Student: The target is a bacterial N-acetyltransferase. What is its site like?

Tutor: It consists mostly of strands and nearby loops, mixing hydrophobic and polar side chains. All structures and binding outcomes here come from computation, not measurement.

Student: The target sequence is: MRMRKPPPLTSDSMSNPSSGHPVVLNEDKRRFEANVDGSLAVAEFIKTKDKLILTHTEVPPALSGKGIASLLAKTALQYARSSGLRVMPLCPFMAGYMARHPEWESLLVPGINVA

The starting minibinder, 87 residues long, is: QRLEERIERLFDALERKLKEDGLYAPEIAQFFRSQRRERGTPREYARRFRLFYELIIIPNFDPRDPEGRRAREFFAAAIASFRRLAQ

Here is the predicted structure of the unmutated complex.
């Protein structure tokens, strides 16, 4: 019996219930965008040469409870890690996300506490 | 009268000051707009403005440049103003 290997163990595509909704980086508007059935959720940022400052997260009520804000957060943090950026989560949602997901703690700007 | 009204009046005054001082740098404008949309107490705003000041303004706005000096002065004043509201 040939078993199709699940997504690689290092892949999280099946562990993320909203992974079917692409997040797009909009550099001109300095935000990550998730467009879900015509409703737009965003995570806004300010980027410097060495920092990603997460300033505001907004999810329309219609998208509430679908994991979209967490998808935006994960995407923004993956982007910061791959780009060599430290993260300052000014937005309360993002600070809370990082507090609940300590695997991202090393990305925090030194001296920033999310707990 | 209400703390929320006092916060809003402070943001209005700060916005006027930004324009008077010609502080149009995209990072300043975006930070300011974002904080007007975020809920917060005066103590929380003071902290967020202080963090932005220390991590973005100080390293990227040269005090020998007039805009840099004005940006530093603006944020120092804003932090002090939110701290006064917090008392």

What does the binder replacement F31Y do?

Tutor: Computed binding goes down sharply. F31, in helix 2, rests against target L90, whereas tyrosine only grazes target I46, T55 and L90. Its added hydroxyl may fit poorly on this largely hydrophobic patch.

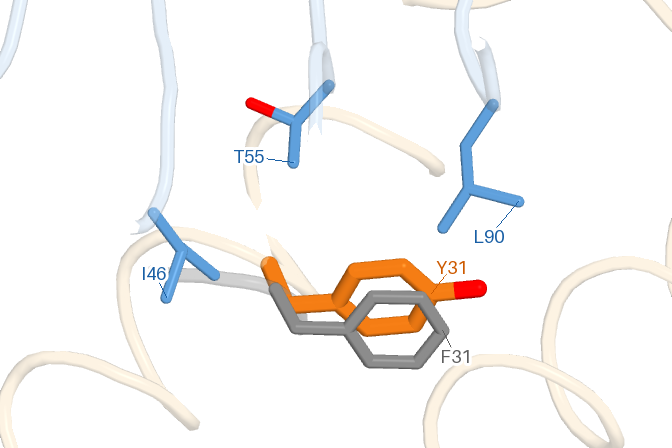
F31Y near target I46, T55 and L90, with the old side chain gray, the new one orange and target residues blue. Each close-up shows one of several predicted models, with close polar atoms joined by dashes; the text counts only contacts that most of the models share.

Student: And E38Q, in the same helix?

Tutor: It is computed to be unfavorable. Glutamate lies against target H56 and hydrogen-bonds to it. Neutral glutamine instead bonds to the target's T55 backbone and touches C91, apparently a poor exchange.

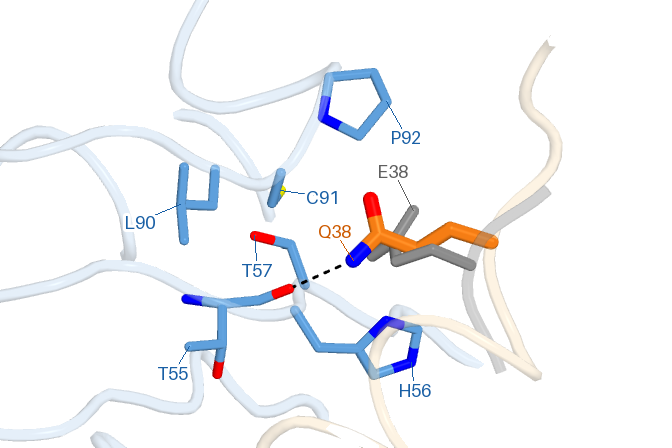
E38Q beside target T55, H56 and C91.

Student: What about E27Y, Q30W and R37D together?

Tutor: This design is expected to be a much weaker binder, and it has no reliable pose. Originally, binder E27 skims target I46, Q30 hydrogen-bonds to target R30 and the F45 backbone, and R37 forms a salt bridge with target E44. Bulky tryptophan could disrupt those hydrogen bonds and aspartate could repel E44, but their effects cannot be separated.

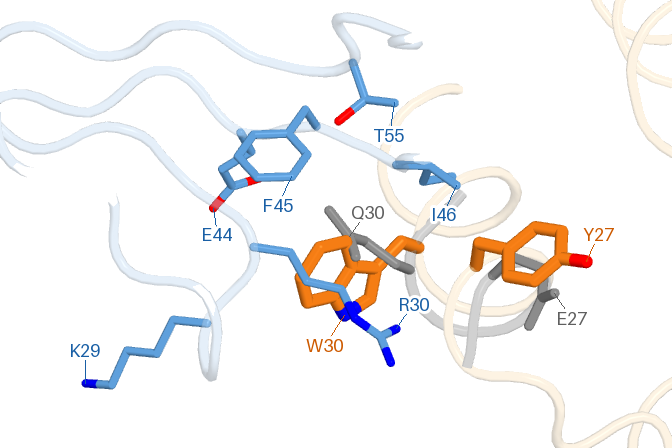
Q30W and E27Y near target R30, F45 and I46.

Student: How does R48I, in helix 3, fare?

Tutor: The modelled interaction gets far weaker. Arginine only brushes target L90 and P92. Isoleucine settles against L90, but binder E38 loses its packing against target H56. These small shifts do not readily explain so large a drop.

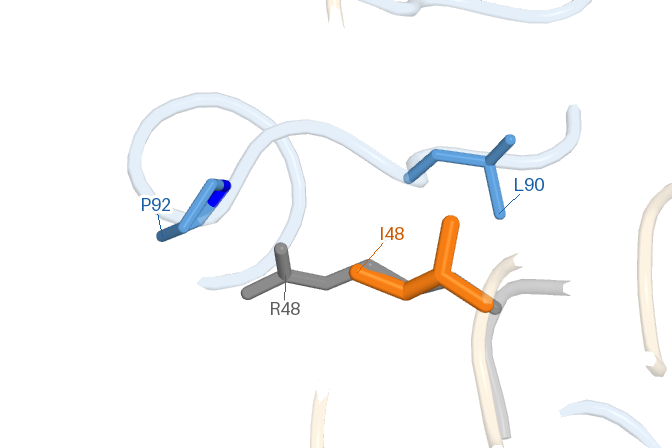
R48I beside target L90 and P92.

Student: What happens with E38H?

Tutor: It is expected to reduce affinity greatly. Histidine keeps glutamate's hydrogen bond and packing with target H56 and also reaches target P92, so the contacts leave the loss unexplained.

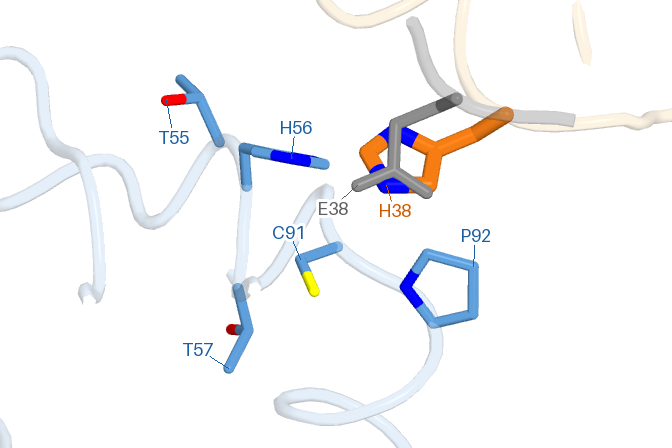
E38H beside target H56 and P92.

Student: And Q35W?

Tutor: Computed binding goes down steeply. Q35, in helix 2, lightly touches target T55, while the tryptophan design cannot be placed with confidence. The large ring may simply lack room.

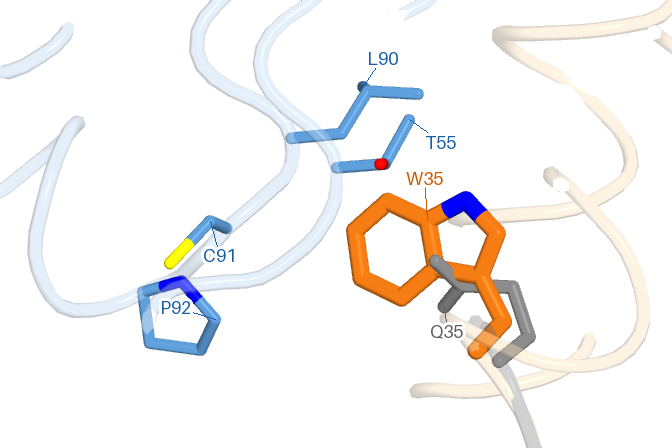
Q35W near target T55 and L90.

Student: Suppose Y24S, Q35M and E38N are combined.

Tutor: That is computed to be unfavorable. Loop position 24 has no lasting target contact either way, and position 35 trades a glancing touch of target T55 for one of L90. N38 leaves target H56 for the T55 backbone and P92. Binder S34 also bonds to that backbone, but binder L51 and F52 lose target L90 and I46, respectively. The lost hydrophobic packing may outweigh the new bonds.

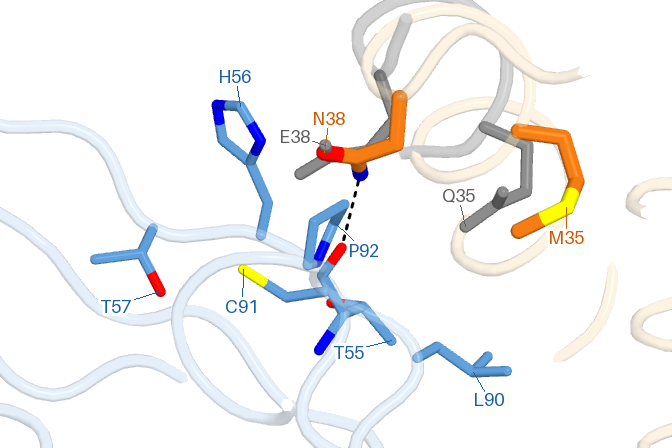
E38N and Q35M near target T55, H56, L90 and P92.

Student: What of Q35H, L55M and N60H?

Tutor: A much weaker binder is expected. H35 meets target T55 and L90, M55 keeps target M88 while swapping K51 for V109, and H60, in a loop, grazes target T48. Binder S34 even gains hydrogen bonds to target E44 and T55. The contacts reveal no clear culprit.

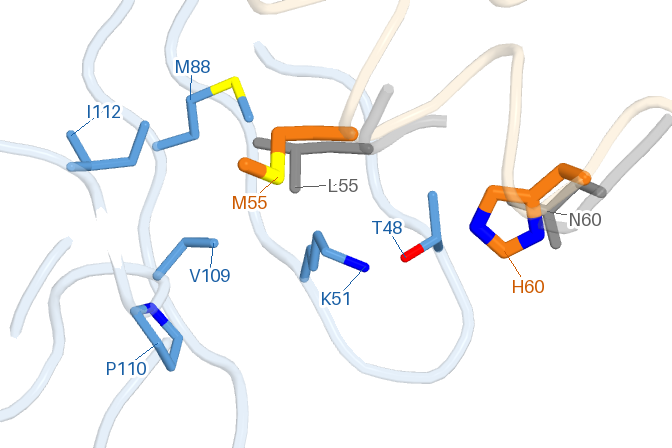
L55M and N60H near target T48, K51, M88 and V109.

Student: How about L51F?

Tutor: Computed binding is about the same, so the start remains the working design. This helix 3 leucine sits against target M88 and L90. Phenylalanine keeps both and adds target I112, suggesting space for a larger hydrophobic group but little reward.

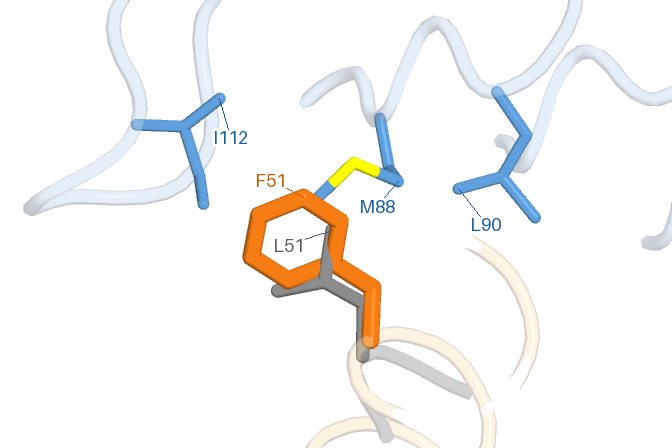
L51F beside target M88, L90 and I112.

Student: And L55H, one turn along?

Tutor: It is expected to enhance affinity, and it enters the working design. Histidine retains leucine's contacts with target K51 and M88 and adds V109. Its polar ring may suit this border between charged and hydrophobic groups. Reaching V109 is no guarantee, since M55 does so too in an unfavorable combination.

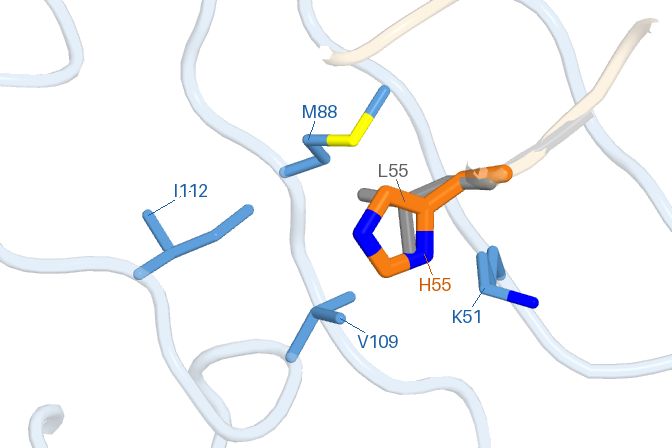
L55H beside target K51, M88 and V109.

Student: What do F32L, E38N and R39G do on that background?

Tutor: The modelled interaction gets much stronger, and all three join the working design. Here E38 hydrogen-bonds to target H56 and the T57 backbone. N38 keeps a bond to H56, bonds to the target's T55 and L90 backbones, and nestles against C91 and P92. Its short amide can both donate and accept hydrogen bonds, which may suit exposed backbone. Binder Q35 and R48 also gain contacts with target L90.

Position 32 makes no steady contact before or after, and G39 gives up arginine's faint touch of target P92. Because E38N also appears in an unfavorable design, its value may depend on its neighbors, and the credit belongs to the set.

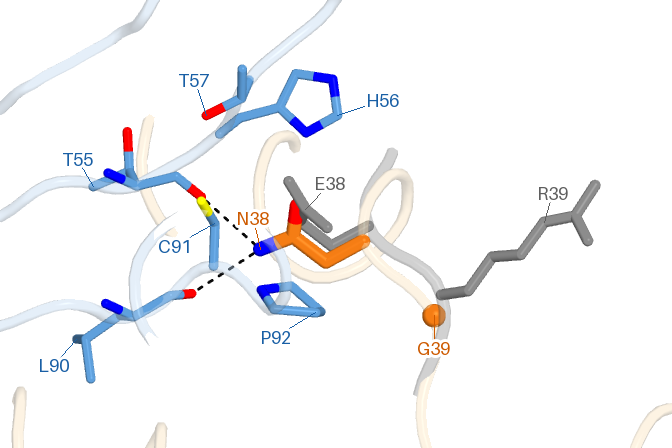
E38N and R39G near target T55, H56, L90 and P92.

Student: What does E27R do?

Tutor: Expected affinity is essentially unchanged, and the working design stands. Both side chains lean on target I46, so charge seems to matter little here. Elsewhere, some packing is gained while binder Q35 loses a bond to the target's T55 backbone.

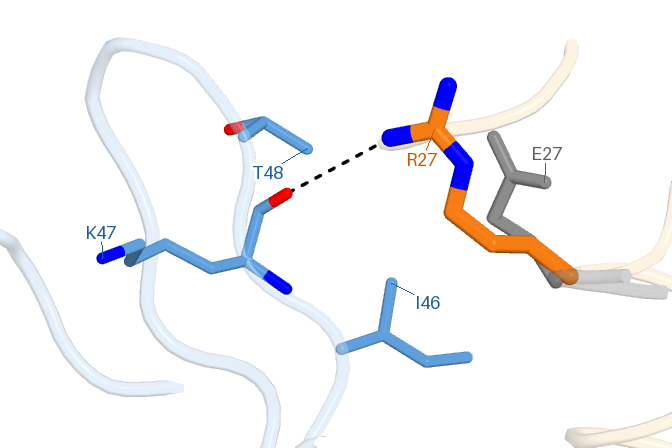
E27R beside target I46, K47 and T48.

Student: And R48Y?

Tutor: It is computed to be roughly neutral and is not kept. Tyrosine preserves arginine's contact with target L90, adds C91 and P92, and hydrogen-bonds to the C91 backbone. However, binder F31 and N38 lose contacts with L90, and H55 loses target K51, perhaps cancelling the gain.

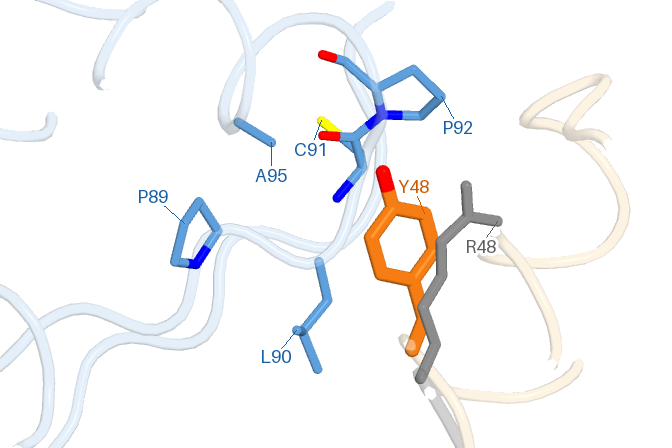
R48Y beside target L90, C91 and P92.

Student: What about Q30R, N38E and I56V?

Tutor: The modelled interaction holds about level, leaving the working design as it is. The new arginine loses glutamine's hydrogen bonds and sits near the like charge of target R30. E38 keeps a bond to target H56 but lacks asparagine's backbone bonds. V56 retains target I53 and adds T48, while binder H55 gains target I112 and a bond to K51, possibly compensating.

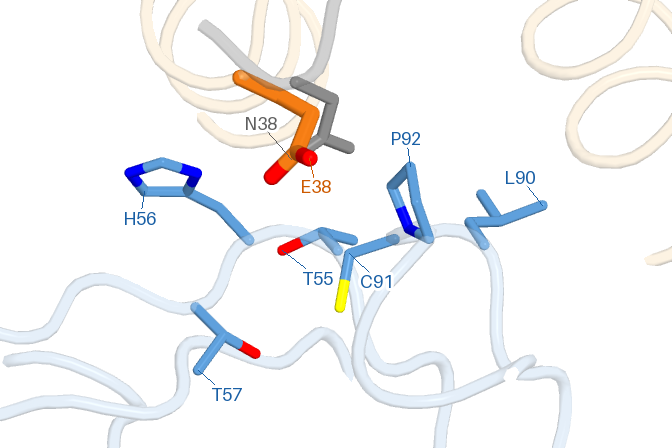
N38E beside target H56, C91 and P92.

Student: How do Q35I, R37P and L51Y fare?

Tutor: They are computed to be highly unfavorable together. I35 touches target T55 and L90 but cannot make glutamine's hydrogen bonds to their backbones. P37 still meets target H56, yet loses the salt bridge to target E44 and may distort helix 2. Y51 keeps target L90 and I112 and adds a bond to the N113 backbone. Proline is a plausible cause, though it is never tested alone.

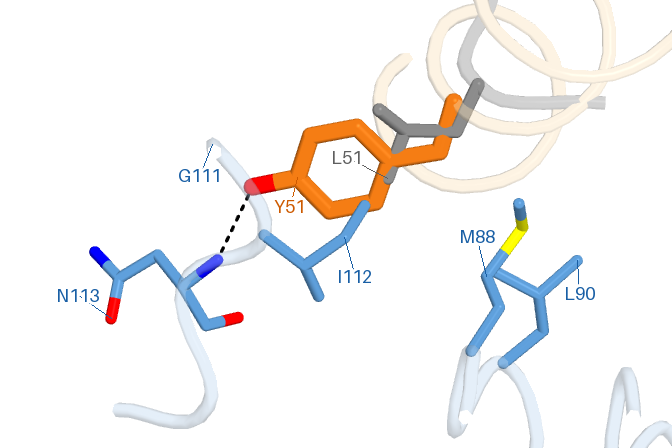
L51Y beside target L90, I112 and N113.

Student: And the binder replacements Q35M, E44Q and S81R?

Tutor: Computed binding hardly moves, so none is kept. Binder positions 44 and 81 have no stable target contact either way. M35 loses the backbone bonds to target T55 and L90, while binder S34 gains a bond to T55. Glutamine's bonds therefore seem dispensable here.

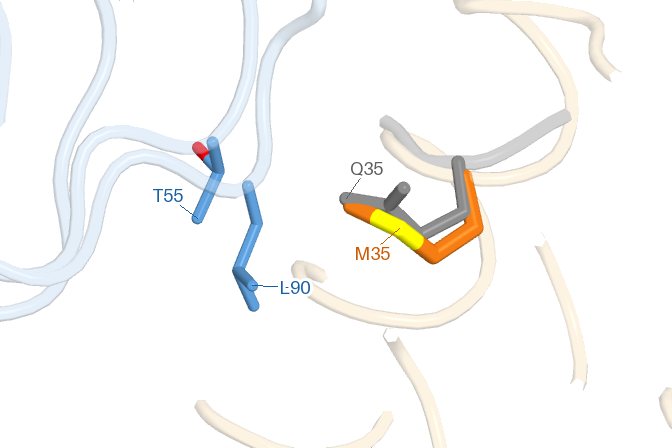
Q35M near target T55 and L90.

Student: Which design is best overall?

Tutor: The one carrying F32L, E38N, R39G and L55H. It has a confidently modelled interface and is expected to be a much stronger binder than the start. Its sequence is: QRLEERIERLFDALERKLKEDGLYAPEIAQFLRSQRRNGGTPREYARRFRLFYEHIIIPNFDPRDPEGRRAREFFAAAIASFRRLAQ

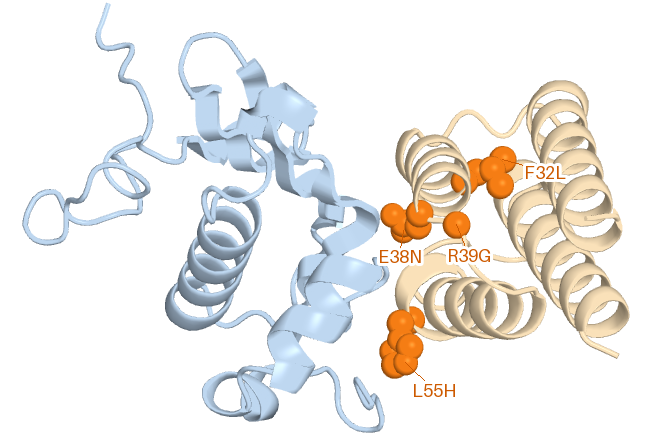
The final complex, with the target pale blue, the binder pale orange and side chains that differ from the start as orange spheres.

Student: What does this target want from a binder?

Tutor: The predictions favor polar side chains along helix 2: Q30 for target R30 and the F45 backbone, positive R37 for target E44, and N38, accompanied by L32 and G39, for target H56 and nearby backbone. Alongside, they favor hydrophobic binder F31, L51, F52 and I56 over target I46, I53, L90 and I112, with histidine at binder position 55 against target K51 and M88.

They tolerate E27R, R48Y and L51F, but disfavor F31Y, Q35W, E38Q, E38H, R48I and the combinations that remove binder R37. Extra contacts alone do not reliably raise predicted affinity, so each replacement is best judged across the whole interface.